The target was the putative N-acetylmannosamine-6-phosphate 2-epimerase of Malacoplasma penetrans.

Target sequence: MKDVILRKIKNNLVVSCQAVGEETLNNDIAITLMAKACLEGGAKVLRLSQYSHIKSIKSISGKTPIIGLIKSNYENSEVIITPSIKEVDLLLSLNVDCIAIDATNRKRPSETLEVIFKYCREKSPNTLLMADCATIDDVKNADKLGFDLIGTTLRGYTKETFGKSNMDNDYSFIKECLSSIKTPLIAEGGIWEPYQVKDLLDLGCFAVVVGSAITRPKEITKYFLKALDN

Starting minibinder sequence: MTQKDRMREFFESDEGKALLKKYAESSSSKDKKSSIDDFDLNNEDDRDALREIAAESLKERGLYIV

Computed backbone of the complex, before any changes:
């Protein structure tokens, strides 16, 4: 079971297809059509958020592997990606192939990361777990805990990593992760160009996730408009 | 693009300017830093202050991007 899903992810592009909050595309119909278009374009793996969106997209995705997460905003925590067992239970009920979990050392609203990890393994031992990380210490801890996949997802999106990027210094952070762990590494965050996907796979990343550059027209428009700033 | 360049770019955006304005308005009279140019990006204390000012936006960006 796990091995089949891992083989489908390996050496591939994962398309992250998400919309939340006040985003214009935050509705079941819009996000499902977006995911369908990506599948028509040849996407082999999807990264999806939110209960209703995942449920809707699963009705048209067939056997496409899904990396699922639930974004929740708790006032007492900076952790938003699957921050507690409550979000894990929603994802388990959807029968996603992989659960992505914030694996940083930041305070969570309820359980510790170790408690959440053990809960997932107990409730669904055949569900893959992906650790979304920001720092080398996060990556090493996730490897030690036994996550199936480790992602560079939160690089630049935590207070500690503000202003840093997966693209810095010829991928120096990615290279450090790869040399530090045995768990398959997924490059995610700030990937905008096809050559970067090729570079990251050539460096040894297990897979590469692209989100905003494919599925967020607002961000894509901003990207192209920078040409007018000189 | 360096980390300092990305920090400057953020605080020169409309969102960043609004955060600095809010910070200046809520600060005591001794600290009226309302523009990114009022901070020394080579100073660790100033970088830490900028990280704190950006903290809510970082959470929001994480919410919508990753």
């Amino acid at each position: 079971m796990k091995d089949v899903i891992l083989r489908k992810i390996k050496n591939n592009l994962v398309v992250s297809c998400q919309a939340v909050g006040e985003e214009t595309l935050n509705n079941d119909i819009a996000i499902t059509l977006m995911a369908k278009a990506c599948l028509e374009g040849g996407a082999k793996v999807l990264r999806l958020s939110q209960y209703s969106h995942i449920k809707s997209i699963k009705s048209i995705s067939g056997k496409t592997p899904i990396i699922g997460l639930i974004k929740s905003n708790y006032e007492n925590s900076e952790v938003i990606i699957t921050p507690s067992i409550k979000e894990v239970d929603l994802l388990l009920s959807l029968n996603v192939d992989c659960i992505a979990i914030d694996a940083t050392n930041r305070k969570r609203p309820s359980e510790t990361l170790e408690v959440i990890f053990k809960y997932c393994r107990e409730k669904s031992p055949n569900t893959l777990l992906m650790a979304d990380c920001a720092t080398i210490d996060d990556v090493k801890n996730a490897d030690k805990l036994g996550f199936d996949l480790i992602g560079t997802t939160l690089r630049g999106y935590t207070k500690e990593t503000f202003g840093k990027s997966n693209m810095d210094n010829d991928y120096s952070f990615i290279k450090e992760c790869l040399s530090s762990i045995k768990t398959p590494l997924i490059a995610e965050g700030g990937i905008w160009e096809p050559y970067q996907v090729k570079d990251l796979l050539d460096l040894g990343c297990f897979a590469v996730v692209v989100g905003s550059a494919i599925t967020r027209p607002k961000e894509i428009t901003k990207y192209f408009l920078k040409a007018l700033d000189n | 693009m360096t980390q300092k360049d990305r920090m400057r770019e953020f605080f020169e955006s409309d969102e960043g300017k609004a955060l600095l304005k809010k910070y200046a308005e809520s600060s005591s009279s001794k600290d009226k830093k309302s523009s990114i140019d009022d901070f020394d990006l080579n100073n660790e204390d100033d970088r830490d202050a900028l990280r704190e000012i950006a903290a809510e936006s970082l959470k929001e960006r994480g919410l919508y991007i990753v």

All structures and binding outcomes described here were computed, not measured.

In trial 1, F10->V/F11->V/R61->V/V66->K scored below the starting design and was discarded. Both phenylalanines had rested against target F162, and the binder's terminal V66 against target T153 and Y157. The mutant could not be placed reliably, so lost aromatic packing and a charge in a snug site were only possible explanations.

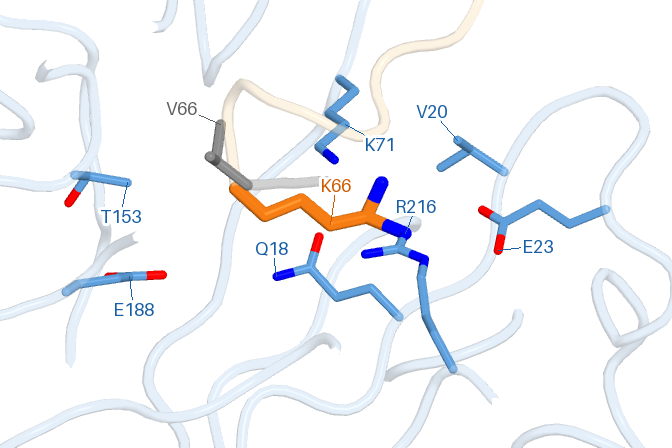
V66->K is shown near target Q18, K71 and T153, with the old side chain gray, the new one orange and target residues blue. These views use one predicted model apiece and draw its polar contacts as dashes; the text goes by what most predictions agree on, which may be fewer bonds.

Trial 2, I65->G, improved predicted binding and was kept. In the binder's C-terminal loop, isoleucine had touched target Y157 and made a backbone hydrogen bond to target R216, whereas glycine only grazed them. These contacts did not explain the gain, though added flexibility may have helped the tail settle.

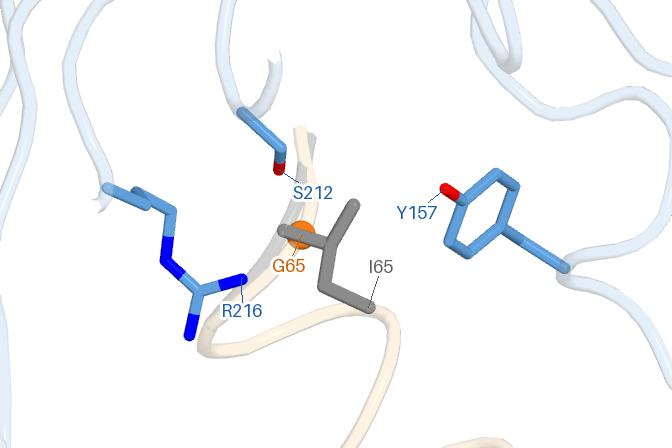
I65->G is shown beside target Y157, S212 and R216.

D45->K/E56->K/V66->I left predicted binding essentially unchanged in trial 3 and was not adopted. Neither charge reversal in binder helix 3 involved a lasting target contact. Isoleucine preserved valine's packing and its backbone hydrogen bonds to target Q18 and R47, and also reached target I81.

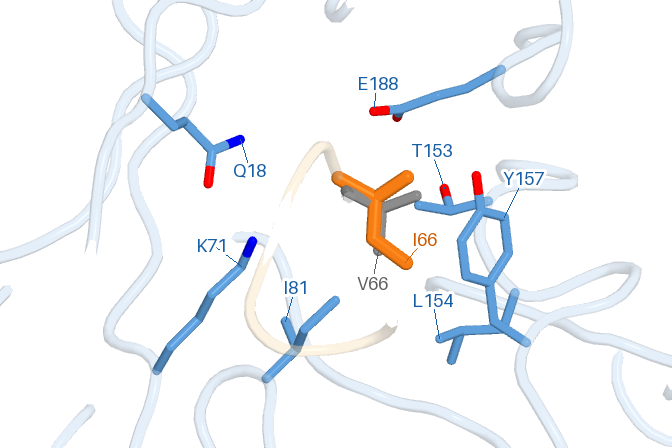
V66->I appears among target Q18, I81, T153 and Y157.

In trial 4, F10->V/R51->Y/L58->Y scored above the best design so far and replaced it. In binder helix 3, Y51 kept arginine's contacts with target K159 and F162, reached T158 and hydrogen-bonded to E78. Binder Y58 stayed against target Y157, while positions 10 and 58 both lost target F162. The tyrosines' broad rings may have outweighed those losses, but neither was tested alone.

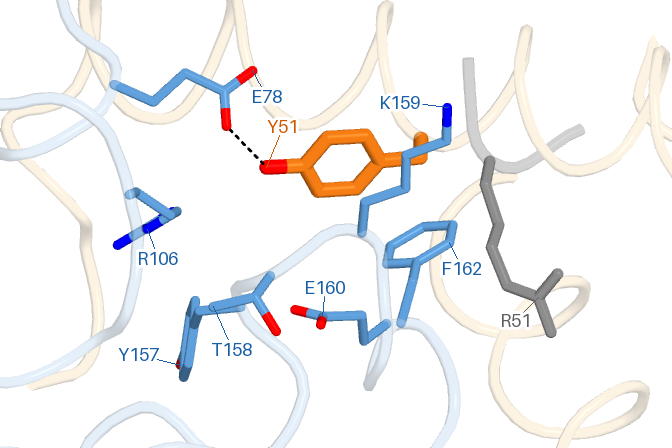
R51->Y is shown with target E78, T158, K159 and F162.

Trial 5 introduced Q3->E/M7->I/E56->K/V66->I, which improved predicted binding, and all four were carried forward. In binder helix 1, E3 traded a hydrogen bond to the target backbone for a salt bridge with target K164, and I7 touched target G163 as well as F162. The other two mutations had been part of the neutral third trial, which suggested, without proving, that helix 1 supplied the gain.

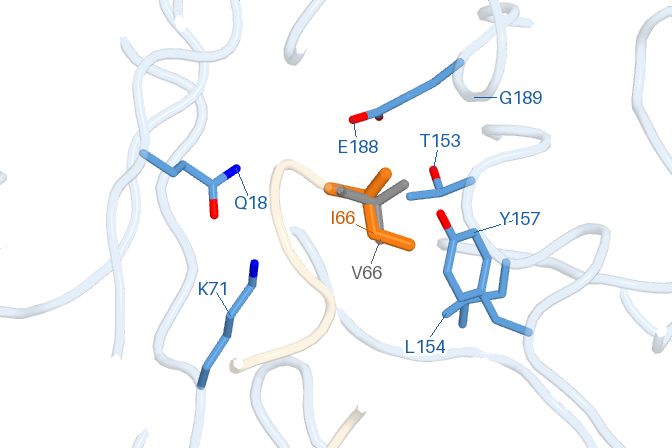
V66->I is shown near target Q18, T153 and Y157.

With Y51->K/Y58->L/L63->G, trial 6 scored far below the best design so far. Binder K51 retained only target F162 from tyrosine's partners. Binder L63 had nestled against target I80, I81 and Y157, a hydrophobic patch that glycine had no side chain to cover. Both losses may have contributed, and the set was dropped.

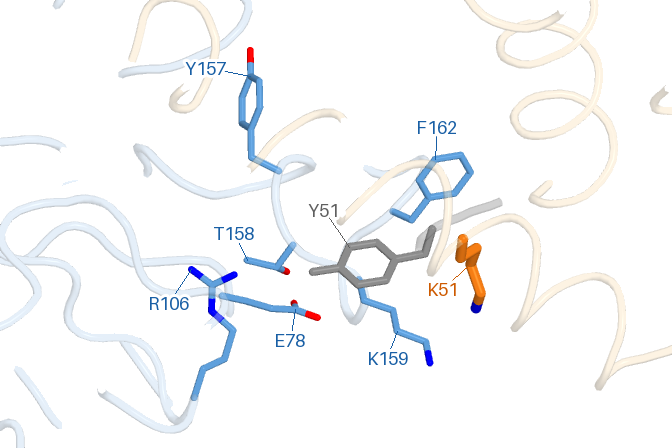
Y51->K appears beside target E78, K159 and F162.

In trial 7, L50->K/Y58->S/K59->Q sharply reduced predicted binding and was rejected. Binder L50 had only brushed target F162, but Y58 had leaned on target Y157, and binder K59 had hydrogen-bonded to the backbone of target Y74 and S77. No dependable arrangement emerged for the mutant, leaving the missing ring and amine as plausible causes.

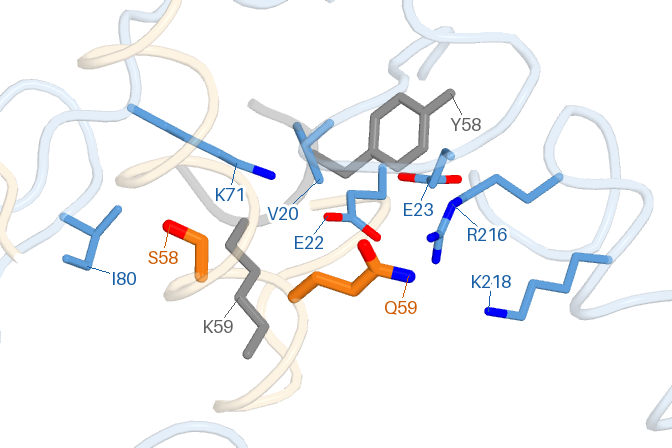
K59->Q/Y58->S is shown near target E22, K71 and I80, with the old binder overlaid on the new pose.

After E3->W/I7->L/Y58->F in trial 8, predicted binding was about the same, and the mutations were set aside. Binder W3 exchanged the salt bridge to target K164 for contacts with G156, Y157 and F162. Binder L7 still met target F162, and F58 still met target Y157, but binder R6 lost its hold on target G163 and S165. Gains and losses may have cancelled.

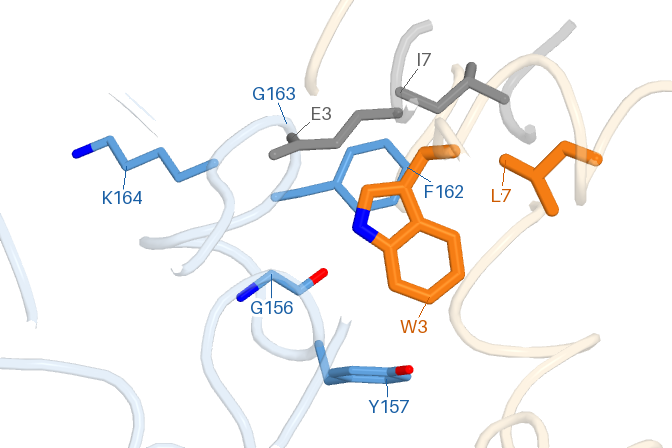
E3->W/I7->L is shown near target G156, F162 and K164, with the old binder overlaid on the new pose.

Trial 9, E3->H/I7->M/K59->M, scored far below the best design so far and was discarded. The new contacts were too uncertain to read. Methionine could not donate lysine's side-chain hydrogen bonds to target Y74 and S77, and histidine lacked the negative charge that had paired with target K164. Because trial 8 had tolerated losing that pair, suspicion fell mainly on binder position 59.

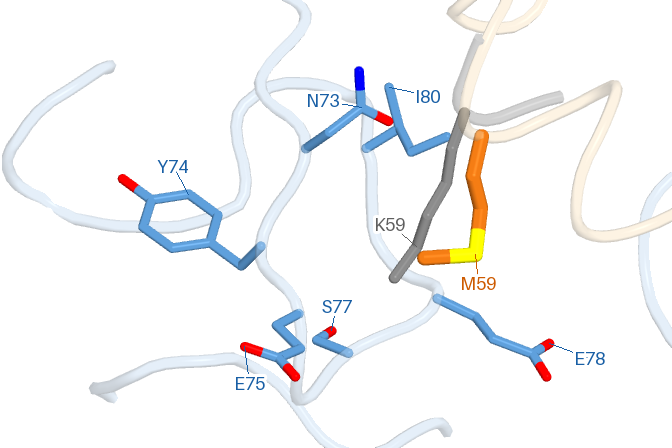
K59->M appears among target N73, Y74, S77 and I80.

Y51->R/Y58->L/I66->V restored three starting residues in trial 10 and reduced predicted binding, so it was not kept. Binder R51 lacked tyrosine's contacts with target E78 and T158, and V66 lost the backbone hydrogen bond to target R47. Binder L58 still touched target Y157, though perhaps less effectively than a ring.

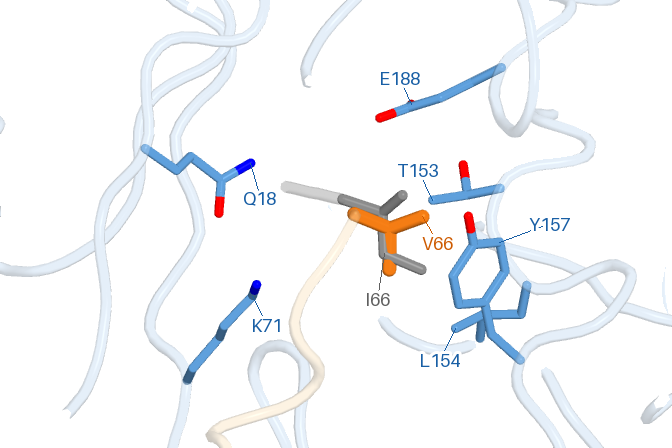
I66->V is shown with target Q18, T153 and Y157.

In trial 11, Y51->K/Y58->L/R61->M/L63->P greatly reduced predicted binding and was dropped. Binder K51 again held only target F162, and position 61 remained peripheral. Binder P63 made a backbone hydrogen bond to target K71 and touched I80, but missed target I81 and Y157. As in trial 6, uncovering this patch may have been costly.

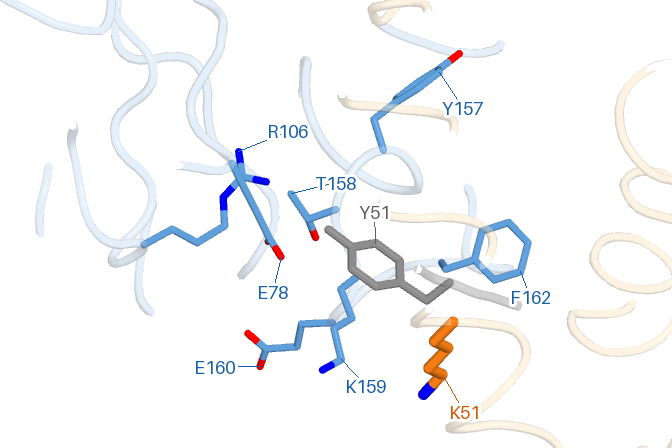
Y51->K is shown near target E78, T158 and F162.

Trial 12, V10->F/Y51->K/A54->G, scored above the best design so far and succeeded it. Binder F10 and F11 both regained target F162, which G54 now scarcely reached. Binder K51 gave up target E78 but lay along K159 and F162 and hydrogen-bonded to the E160 backbone, while binder E52 paired with target K159. Lysine was thus acceptable here, suggesting that the losses in trials 6 and 11 depended on the accompanying residues.

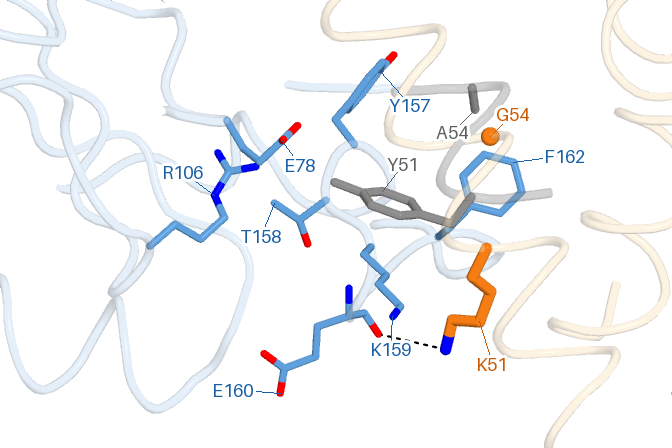
Y51->K/A54->G appears beside target K159, E160 and F162.

The single mutation R6->S reduced predicted binding in trial 13, so arginine stayed. Serine preserved the hydrogen bond from binder helix 1 to the backbone of target G163, but lost the contact with target S165 and the salt bridge to D168. Arginine's reach and charge probably made the difference.

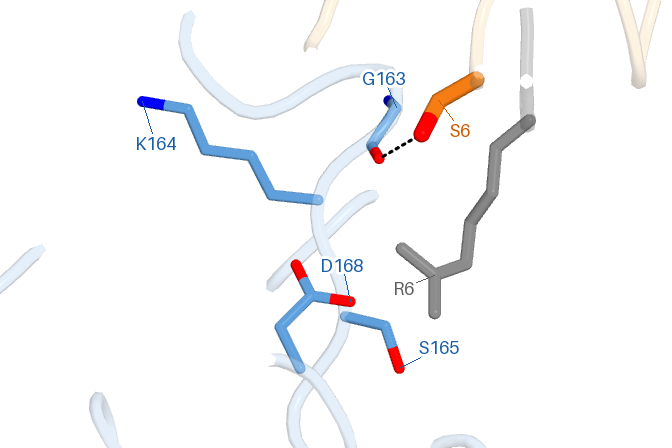
R6->S is shown with target G163, S165 and D168.

With L19->A/K22->E/E60->K in trial 14, predicted binding improved, and the set was retained. Positions 19 and 22 in binder helix 2 had no persistent target contact before or after, and position 60 only skimmed target N73. Binder E3 and E15 recovered salt bridges with target K164 and K218, respectively, so the benefit may have been indirect.

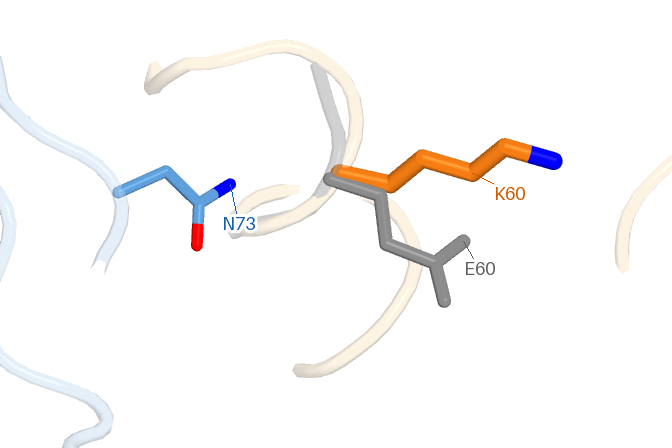
E60->K is shown next to target N73.

This design was the best overall and scored far above the start.

Final sequence: MTEKDRIREFFESDEGKAALKEYAESSSSKDKKSSIDDFDLNNEDDRDALKEIGAKSYKKRGLYGI

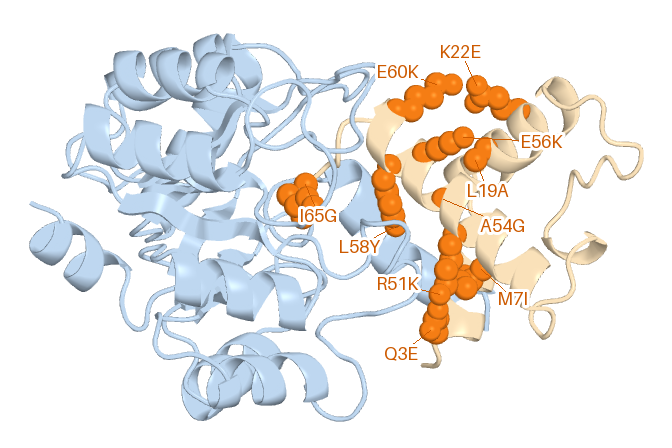
The final complex is shown with the target pale blue, the binder pale orange and side chains that differ from the start as orange spheres.

Taken together, the predictions favored a binder that surrounded target F162 and Y157 with hydrophobic groups, supplied by I7, F10, F11 and an aromatic ring at 58. Binder position 51 accepted tyrosine or lysine, depending on the other residues. In the binder's tail, the favored combination was leucine at 63 against target I80 and I81, glycine at 65, and a branched hydrophobic residue at 66 whose backbone bonded to target Q18 and R47.

Around this core, the predictions favored binder R6 reaching target D168, binder K59 bonding to the target loop around Y74, and acidic binder residues at 3, 9, 15, 48 and 52 facing target lysines. Only the preferences at 6 and 65 were isolated by single mutations. The changes to avoid were shortening binder R6 and, on the evidence of combined mutations, replacing K59 with a neutral residue, putting glycine or proline at 63, or removing both helix 1 phenylalanines while placing lysine at 66.